Side-chain changes in a minibinder for a DUF2249 protein

The target is a DUF2249 domain-containing protein from Pseudomonadota.

Target sequence: MMNKPNQTPPAPATLDGDGCWQLDLRGLAPPQPMVTILRHLEEHAADGRALVVRLERDPVMLYPELAERGWEARPLDGEAGEVRLRLQRA

Starting binder sequence: MTIEERIDKLIKIFEKHGQKMGVKKAKRLKASVGIIEKMTEEEALYYIAYTIVVLAGPGAKKLLKEPKVKKEVEEILNGNPAFEVFLN

Backbone model:
């Protein structure tokens, strides 16, 4: 999906040494963080890996969509001004 | 037209056409209207379009492609181009 002219495109997801996806979504305006997360989960549905996301704000509207898809979110310790979540199949 | 009024109209369209998943997703938008109203209008309409076309599933998408329904929803979304983009 093409980003709007006044937004930074999301950094690509990367696979860490523990086999978890990492995705930094800070700097994106709503609804781009949610769109990017749900696209990632759809594209990687078969690999069973957790996804760690870094966000600027609590993604309140994301949680019901995760639950509907059988995913859960667990908060992780993050830096000041950061929301960090581990998304995993429930 | 306020964001809440737009969502209410979308609920009624999906109810009229018996589109259960569209109703479910539009009602979820209404439950979150306080958060959505803090966005710019363009961002809010983008999020609404994404929800009703993509998240509401293929049955809702098929309904939204029907010419009369498409025109009605385009008006509700103030002609926001995201609606057409997601439909294609």
């Amino acid at each position: 999906m093409m980003n709007k002219p006044n937004q930074t495109p999301p950094a690509p997801a990367t696979l860490d040494g523990d086999g978890c996806w990492q995705l930094d979504l800070r700097g994106l305006a709503p609804p781009q963080p949610m769109v990017t997360i749900l696209r990632h989960l759809e594209e990687h549905a078969a690999d069973g890996r957790a996804l760690v996301v870094r966000l600027e704000r609590d993604p309140v509207m994301l949680y019901p969509e995760l639950a509907e898809r059988g995913w859960e979110a667990r908060p992780l310790d993050g830096e000041a001004g950061e929301v960090r979540l581990r998304l995993q199949r429930a | 037209m306020t964001i809440e009024e737009r969502i209410d109209k979308l609920i009624k369209i999906f109810e009229k056409h018996g589109q259960k998943m569209g109703v479910k997703k539009a009602k979820r938008l209404k439950a979150s209207v306080g958060i959505i109203e803090k966005m710019t209008e363009e961002e809010a309409l983008y999020y609404i379009a994404y929800t009703i076309v993509v998240l509401a599933g293929p049955g809702a998408k098929k309904l939204l492609k029907e010419p009369k329904v498409k025109k009605e929803v385009e008006e509700i979304l103030n002609g926001n181009p995201a609606f057409e983009v997601f439909l294609n």

All structures and binding outcomes here are computational predictions, and none has been measured.

Problem: The starting binder is the first template, the design against which a change is judged. Its Leu55, in helix 3, rests against target Glu65. What does p.Leu55Ile do?

Solution: The design scores below the template and is set aside. It cannot be placed reliably on the target, so its contacts are unknown. Isoleucine branches closer to the backbone than leucine, which may suit this helical site less well.

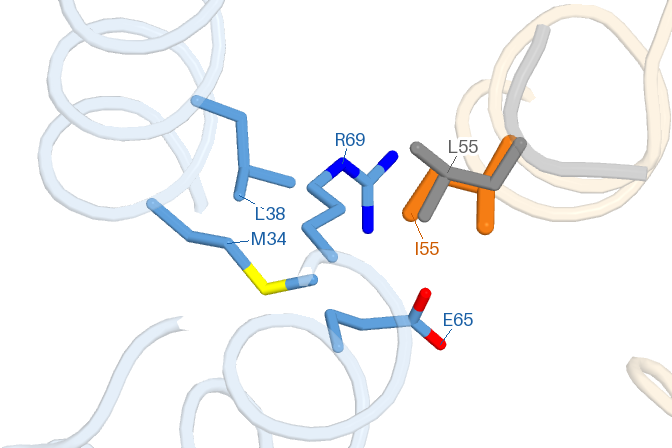
The p.Leu55Ile change, with the old side chain in gray, the new one in orange, and target Met34, Leu38, Glu65 and Arg69 in blue. In every panel, a dashed line is a polar contact in that particular model; the text follows the consensus of the predictions, so the two can differ.

Problem: Binder Tyr47, also in helix 3, lies against target Pro31, Met34 and Met61. How does p.Tyr47Glu fare?

Solution: The change is predicted to be severely damaging, and no dependable binding arrangement emerges. A likely reason is that proline and methionine offer a nonpolar surface, which suits an aromatic ring but cannot compensate a carboxylate for losing its surrounding water.

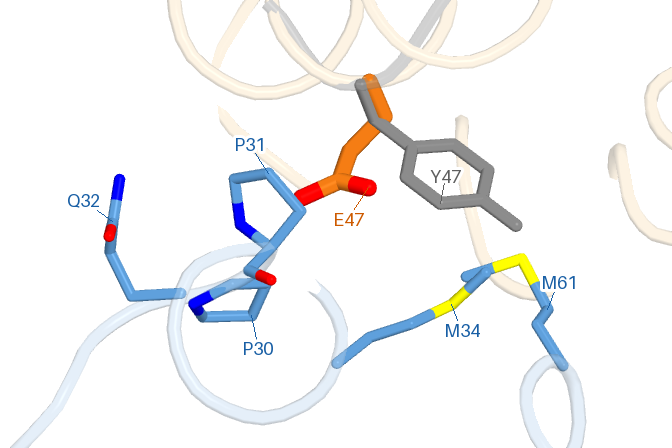
The p.Tyr47Glu variant laid onto the template's pose, with target Pro30, Pro31, Gln32, Met34 and Met61.

Problem: What happens when p.Leu55Val shortens the binder leucine that touches target Glu65?

Solution: This design scores below the template, with its position on the target uncertain. Valine shares isoleucine's early branch, so both results could reflect a preference for leucine's shape or its greater tendency to form a helix.

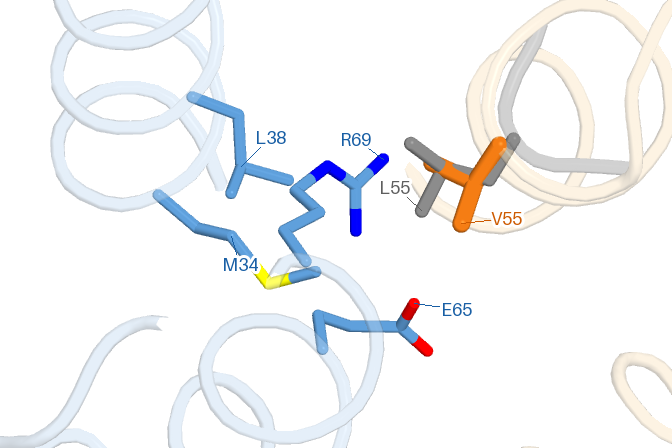
The p.Leu55Val change with target Met34, Leu38, Glu65 and Arg69.

Problem: Binder Glu43, in helix 3, leans on Pro30 in a target loop. What comes of reversing its charge with p.Glu43Arg?

Solution: The change is predicted to be damaging. The modelled complex is too uncertain to read contacts from. Negative charge is generally favorable near the start of a helix, so the cost may lie partly within the binder.

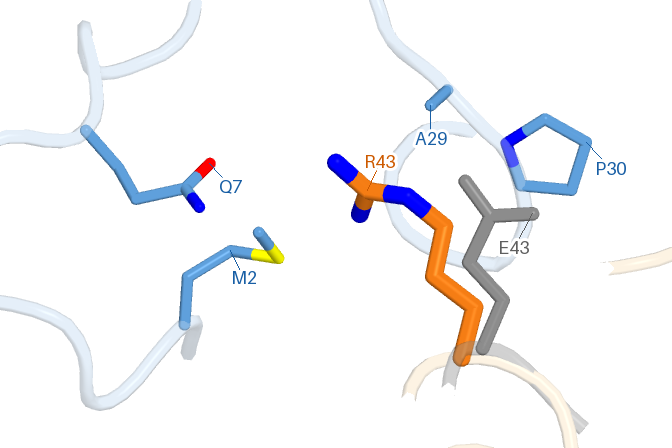
The p.Glu43Arg change with target Met2, Gln7, Ala29 and Pro30.

Problem: Binder Lys25, in helix 2, forms salt bridges with target Glu65 and Glu68, close to the target's positive Arg69. How does p.Lys25Arg compare?

Solution: It scores far below the template and yields no trustworthy placement. The charge is unchanged, so perhaps arginine's broader tip fits poorly between the glutamates or comes too near Arg69.

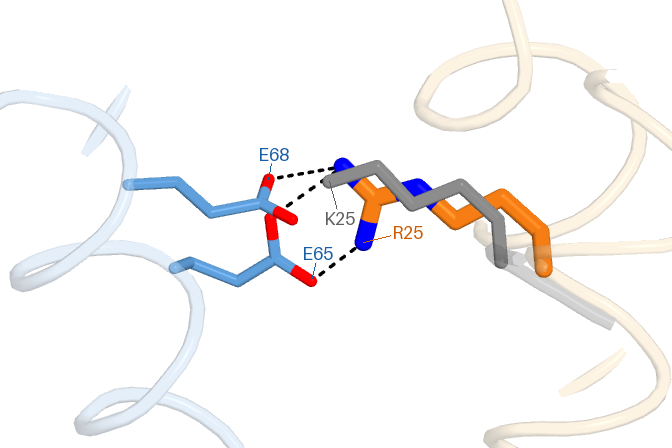
The p.Lys25Arg change with target Glu65 and Glu68.

Problem: Binder Ile36, in helix 2, touches target Met61. What is the effect of p.Ile36Leu?

Solution: The change is predicted to be advantageous, and this design becomes the template. Leu36 touches the same methionine, so no new partner explains the gain. Leucine may fit it more comfortably or steady the helix.

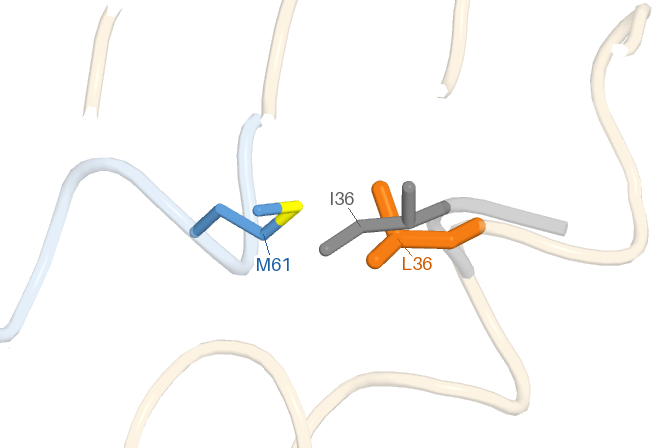
The p.Ile36Leu change with target Met61.

Problem: In this template, binder Tyr50 in helix 3 covers target Met34 and Val35. What follows from p.Tyr50Met?

Solution: The design scores far below the template. Met50 still reaches both residues and adds target Pro31, while binder Tyr46 picks up target Lys4, so the contacts alone do not explain the drop. A flexible chain may be a poor substitute for a broad, rigid ring.

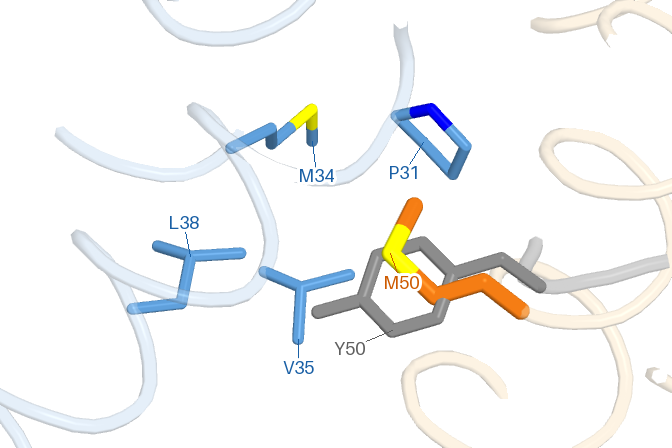
The p.Tyr50Met change with target Pro31, Met34, Val35 and Leu38.

Problem: Binder Tyr47 now sits among target Pro30, Pro31, Met34 and Met61. What happens when p.Tyr47Phe removes its hydroxyl?

Solution: The design scores above the template and replaces it. Phe47 keeps the same partners, and binder Tyr46 gains a hydrogen bond to target Gln32. Together with the glutamate result, this suggests that the patch favors a ring without a polar group.

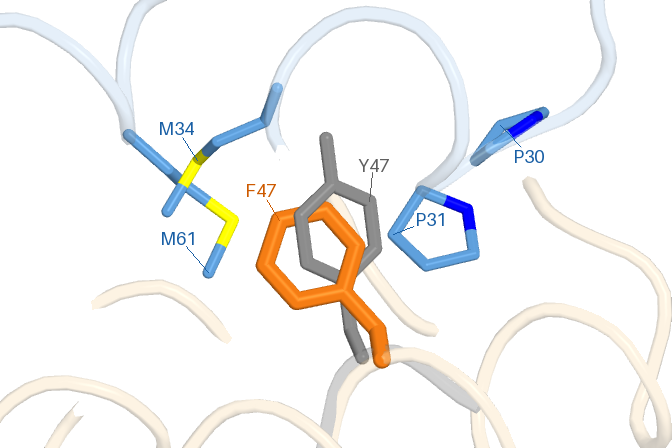
The p.Tyr47Phe change with target Pro30, Pro31, Met34 and Met61.

Problem: Binder Leu29, in helix 2, only grazes target Met61. How does p.Leu29Ile turn out?

Solution: The change is predicted to be damaging. Ile29 makes fuller contact with Met61, but binder Tyr50 loses contact with target Met34. Closer packing in one place may disturb the fit in another.

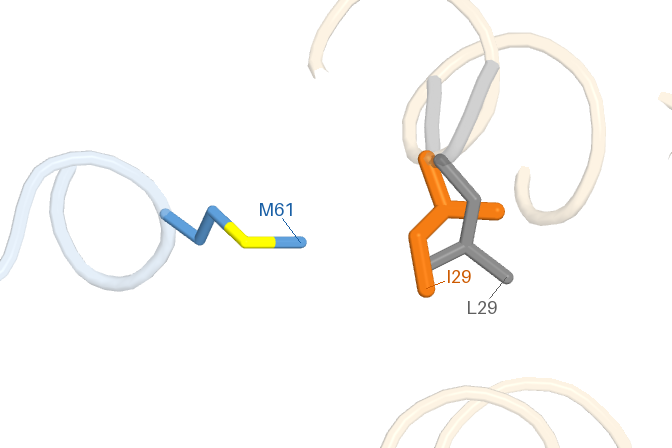
The p.Leu29Ile change with target Met61.

Problem: The ring of binder Tyr50 rests on target Met34 and Val35. What does p.Tyr50Ile do there?

Solution: It scores far below the template, leaving no reliable picture of the complex. Both isoleucine and methionine fall well short here, which suggests that being hydrophobic is not enough and that tyrosine's shape or hydroxyl matters.

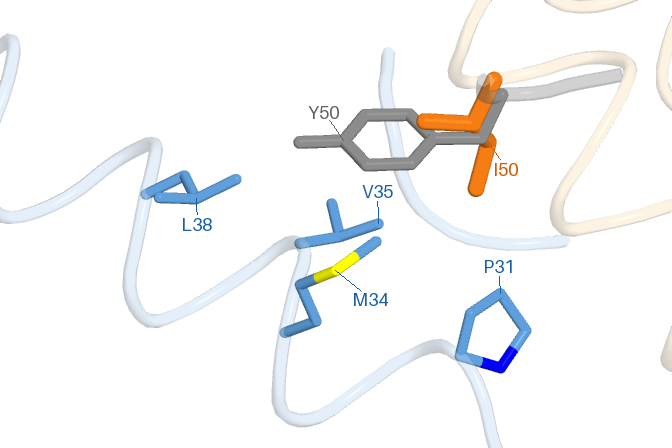
The p.Tyr50Ile change with target Pro31, Met34, Val35 and Leu38.

Problem: Binder Ser32, in helix 2, is another neighbor of target Met61. What is the result of p.Ser32Asn?

Solution: The change is predicted to be advantageous and joins the template. Asn32 still meets Met61, while the hydrogen bond from binder Tyr46 to target Gln32 disappears. The contacts offer no clear explanation, though the larger side chain may fill the space beside the methionine better.

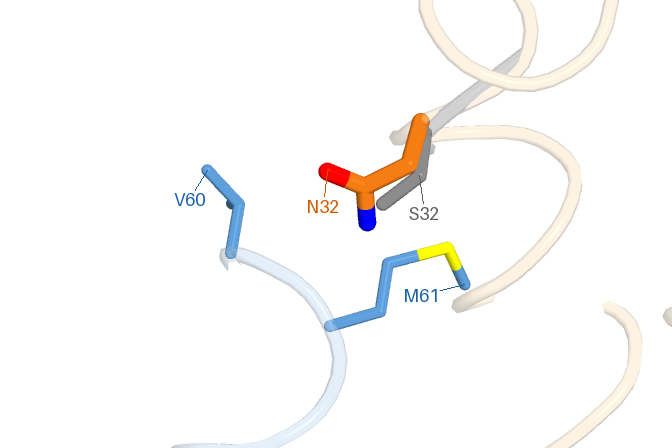
The p.Ser32Asn change with target Val60 and Met61.

Problem: Binder Glu42, in helix 3, has no consistent contact with the target. How does p.Glu42Asp score?

Solution: It scores about level with the template, which stays as it is. Asp42 finds no steady partner either, and shortening a side chain outside the interface while keeping its charge probably alters little.

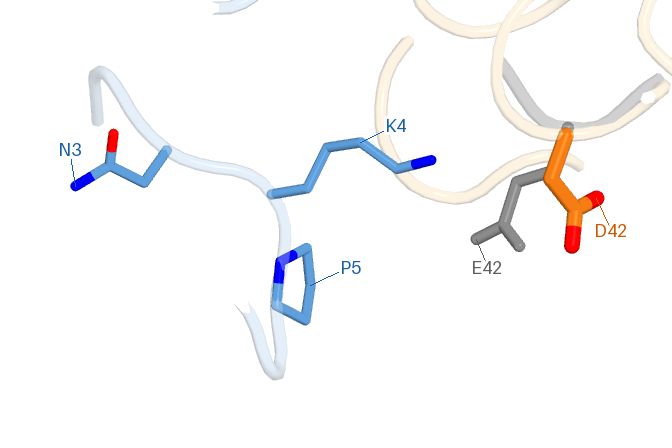
The p.Glu42Asp change with target Asn3, Lys4 and Pro5.

Problem: Binder Glu43 now contacts target Ala29 and Pro30. What does p.Glu43Lys bring?

Solution: The change is predicted to be strongly damaging. Lys43 keeps Ala29 but trades Pro30 for target Pro31. As with arginine, positive charge may be unfavorable at this end of the helix, and the altered fit against the loop could add to the cost.

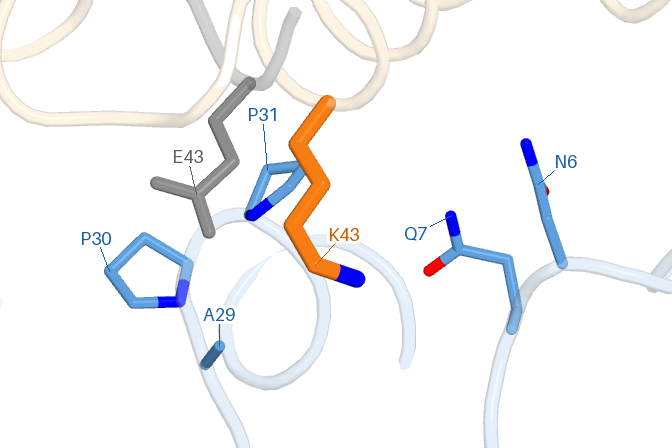
The p.Glu43Lys change with target Asn6, Gln7, Ala29, Pro30 and Pro31.

Problem: Binder Tyr46, in helix 3, lies against target Pro31. What happens with p.Tyr46Ala, which leaves a methyl group as the side chain?

Solution: The design scores above the template and takes its place. Ala46 still touches Pro31, and binder Phe86, in helix 6, now settles against target Pro31 and Val35. Removing one ring seems to make room for another to reach this nonpolar surface.

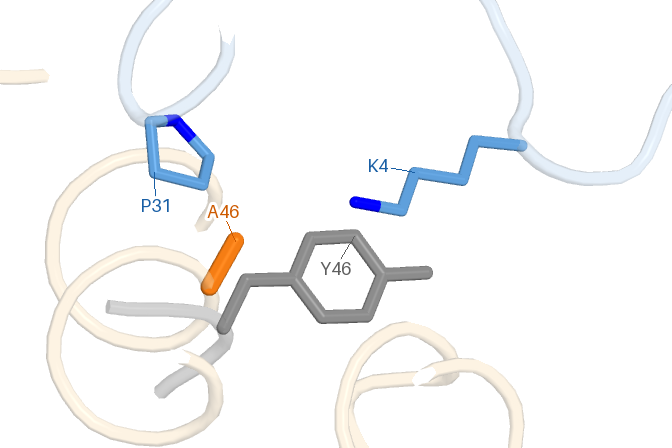
The p.Tyr46Ala change with target Lys4 and Pro31.

Problem: Binder Glu43 still meets target Ala29 and Pro30. How does a nonpolar replacement, p.Glu43Val, compare?

Solution: It scores below the template. Val43 holds on to Pro30 but loses Ala29. Since the long, positive replacements also fall short, glutamate may supply a useful combination of reach and negative charge, even without a salt bridge to the target.

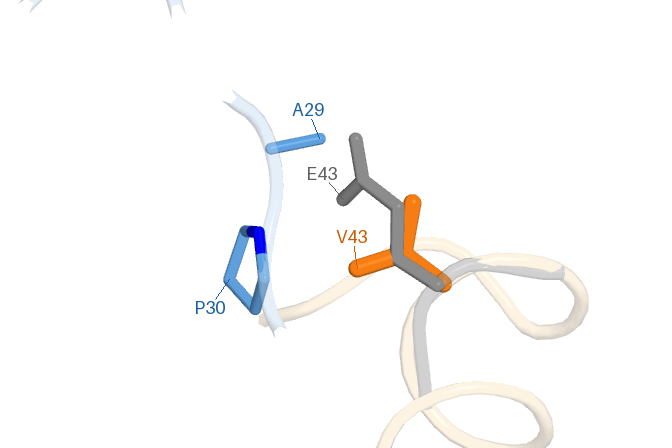
The p.Glu43Val change with target Ala29 and Pro30.

Problem: Binder Phe86 rests on target Pro31 and Val35. What does adding a hydroxyl through p.Phe86Tyr do?

Solution: The change is predicted to be tolerated, with no clear gain, so the template keeps phenylalanine. Tyr86 only brushes target Pro31, Gln32 and Val35, which suggests that this position allows some looseness in packing.

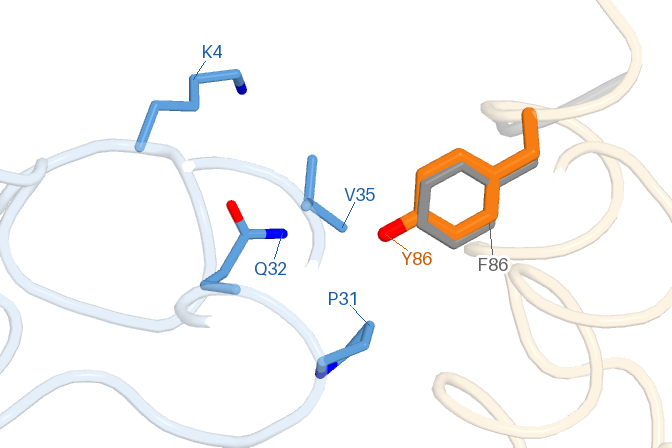
The p.Phe86Tyr change with target Lys4, Pro31, Gln32 and Val35.

Problem: Binder Lys24, in helix 2, forms a salt bridge with target Glu68. How does p.Lys24Arg fare?

Solution: It scores about the same as the template and is not carried forward. Arg24 preserves the salt bridge, so this site appears less particular about the shape of its positive group than neighboring position 25.

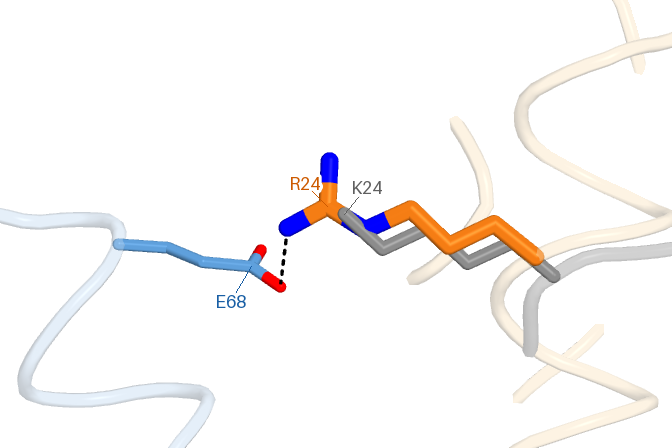
The p.Lys24Arg change with target Glu68.

The best design overall combines p.Ser32Asn, p.Ile36Leu, p.Tyr46Ala and p.Tyr47Phe. It scores far above the starting binder, and its interface is predicted with confidence.

Final binder sequence: MTIEERIDKLIKIFEKHGQKMGVKKAKRLKANVGILEKMTEEEALAFIAYTIVVLAGPGAKKLLKEPKVKKEVEEILNGNPAFEVFLN

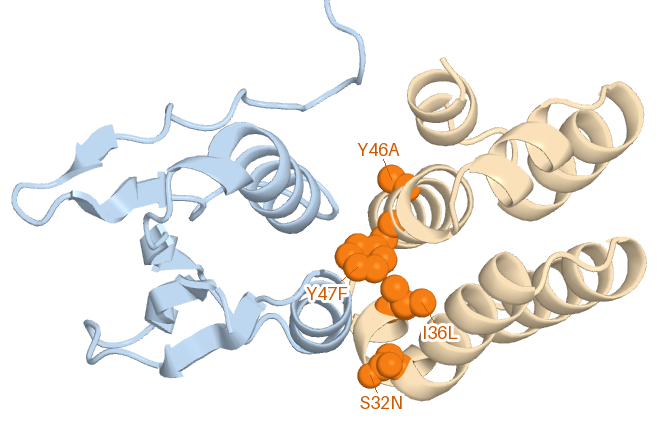
The whole final complex, with the target in pale blue, the binder in pale orange, and side chains that differ from the start as orange spheres.

The predictions favor a binder that covers the target's nonpolar surface at Pro30, Pro31, Met34, Val35, Val60 and Met61 with well-matched shapes. On binder helix 3, that means phenylalanine at 47, tyrosine at 50 and a small alanine at 46, which appears to admit the ring at 86, where phenylalanine and tyrosine score alike. On helix 2, Asn32 and Leu36 are preferred around target Met61, alongside binder Ile35. Binder Met39 and Glu43 meet the target loop at Pro30, though Met39, like Ile35, is untested.

The predicted interface also pairs target Glu65 and Glu68 with positive side chains on the binder: lysine or arginine at 24, lysine at 25 and the untested Arg28, with Leu55 resting against Glu65. On the binder, the predictions argue against glutamate at 47, methionine or isoleucine at 50, arginine at 25, and positive residues or valine at 43. At helical positions 29, 36 and 55, they consistently favor leucine over the alternatives tried, all of which branch next to the backbone.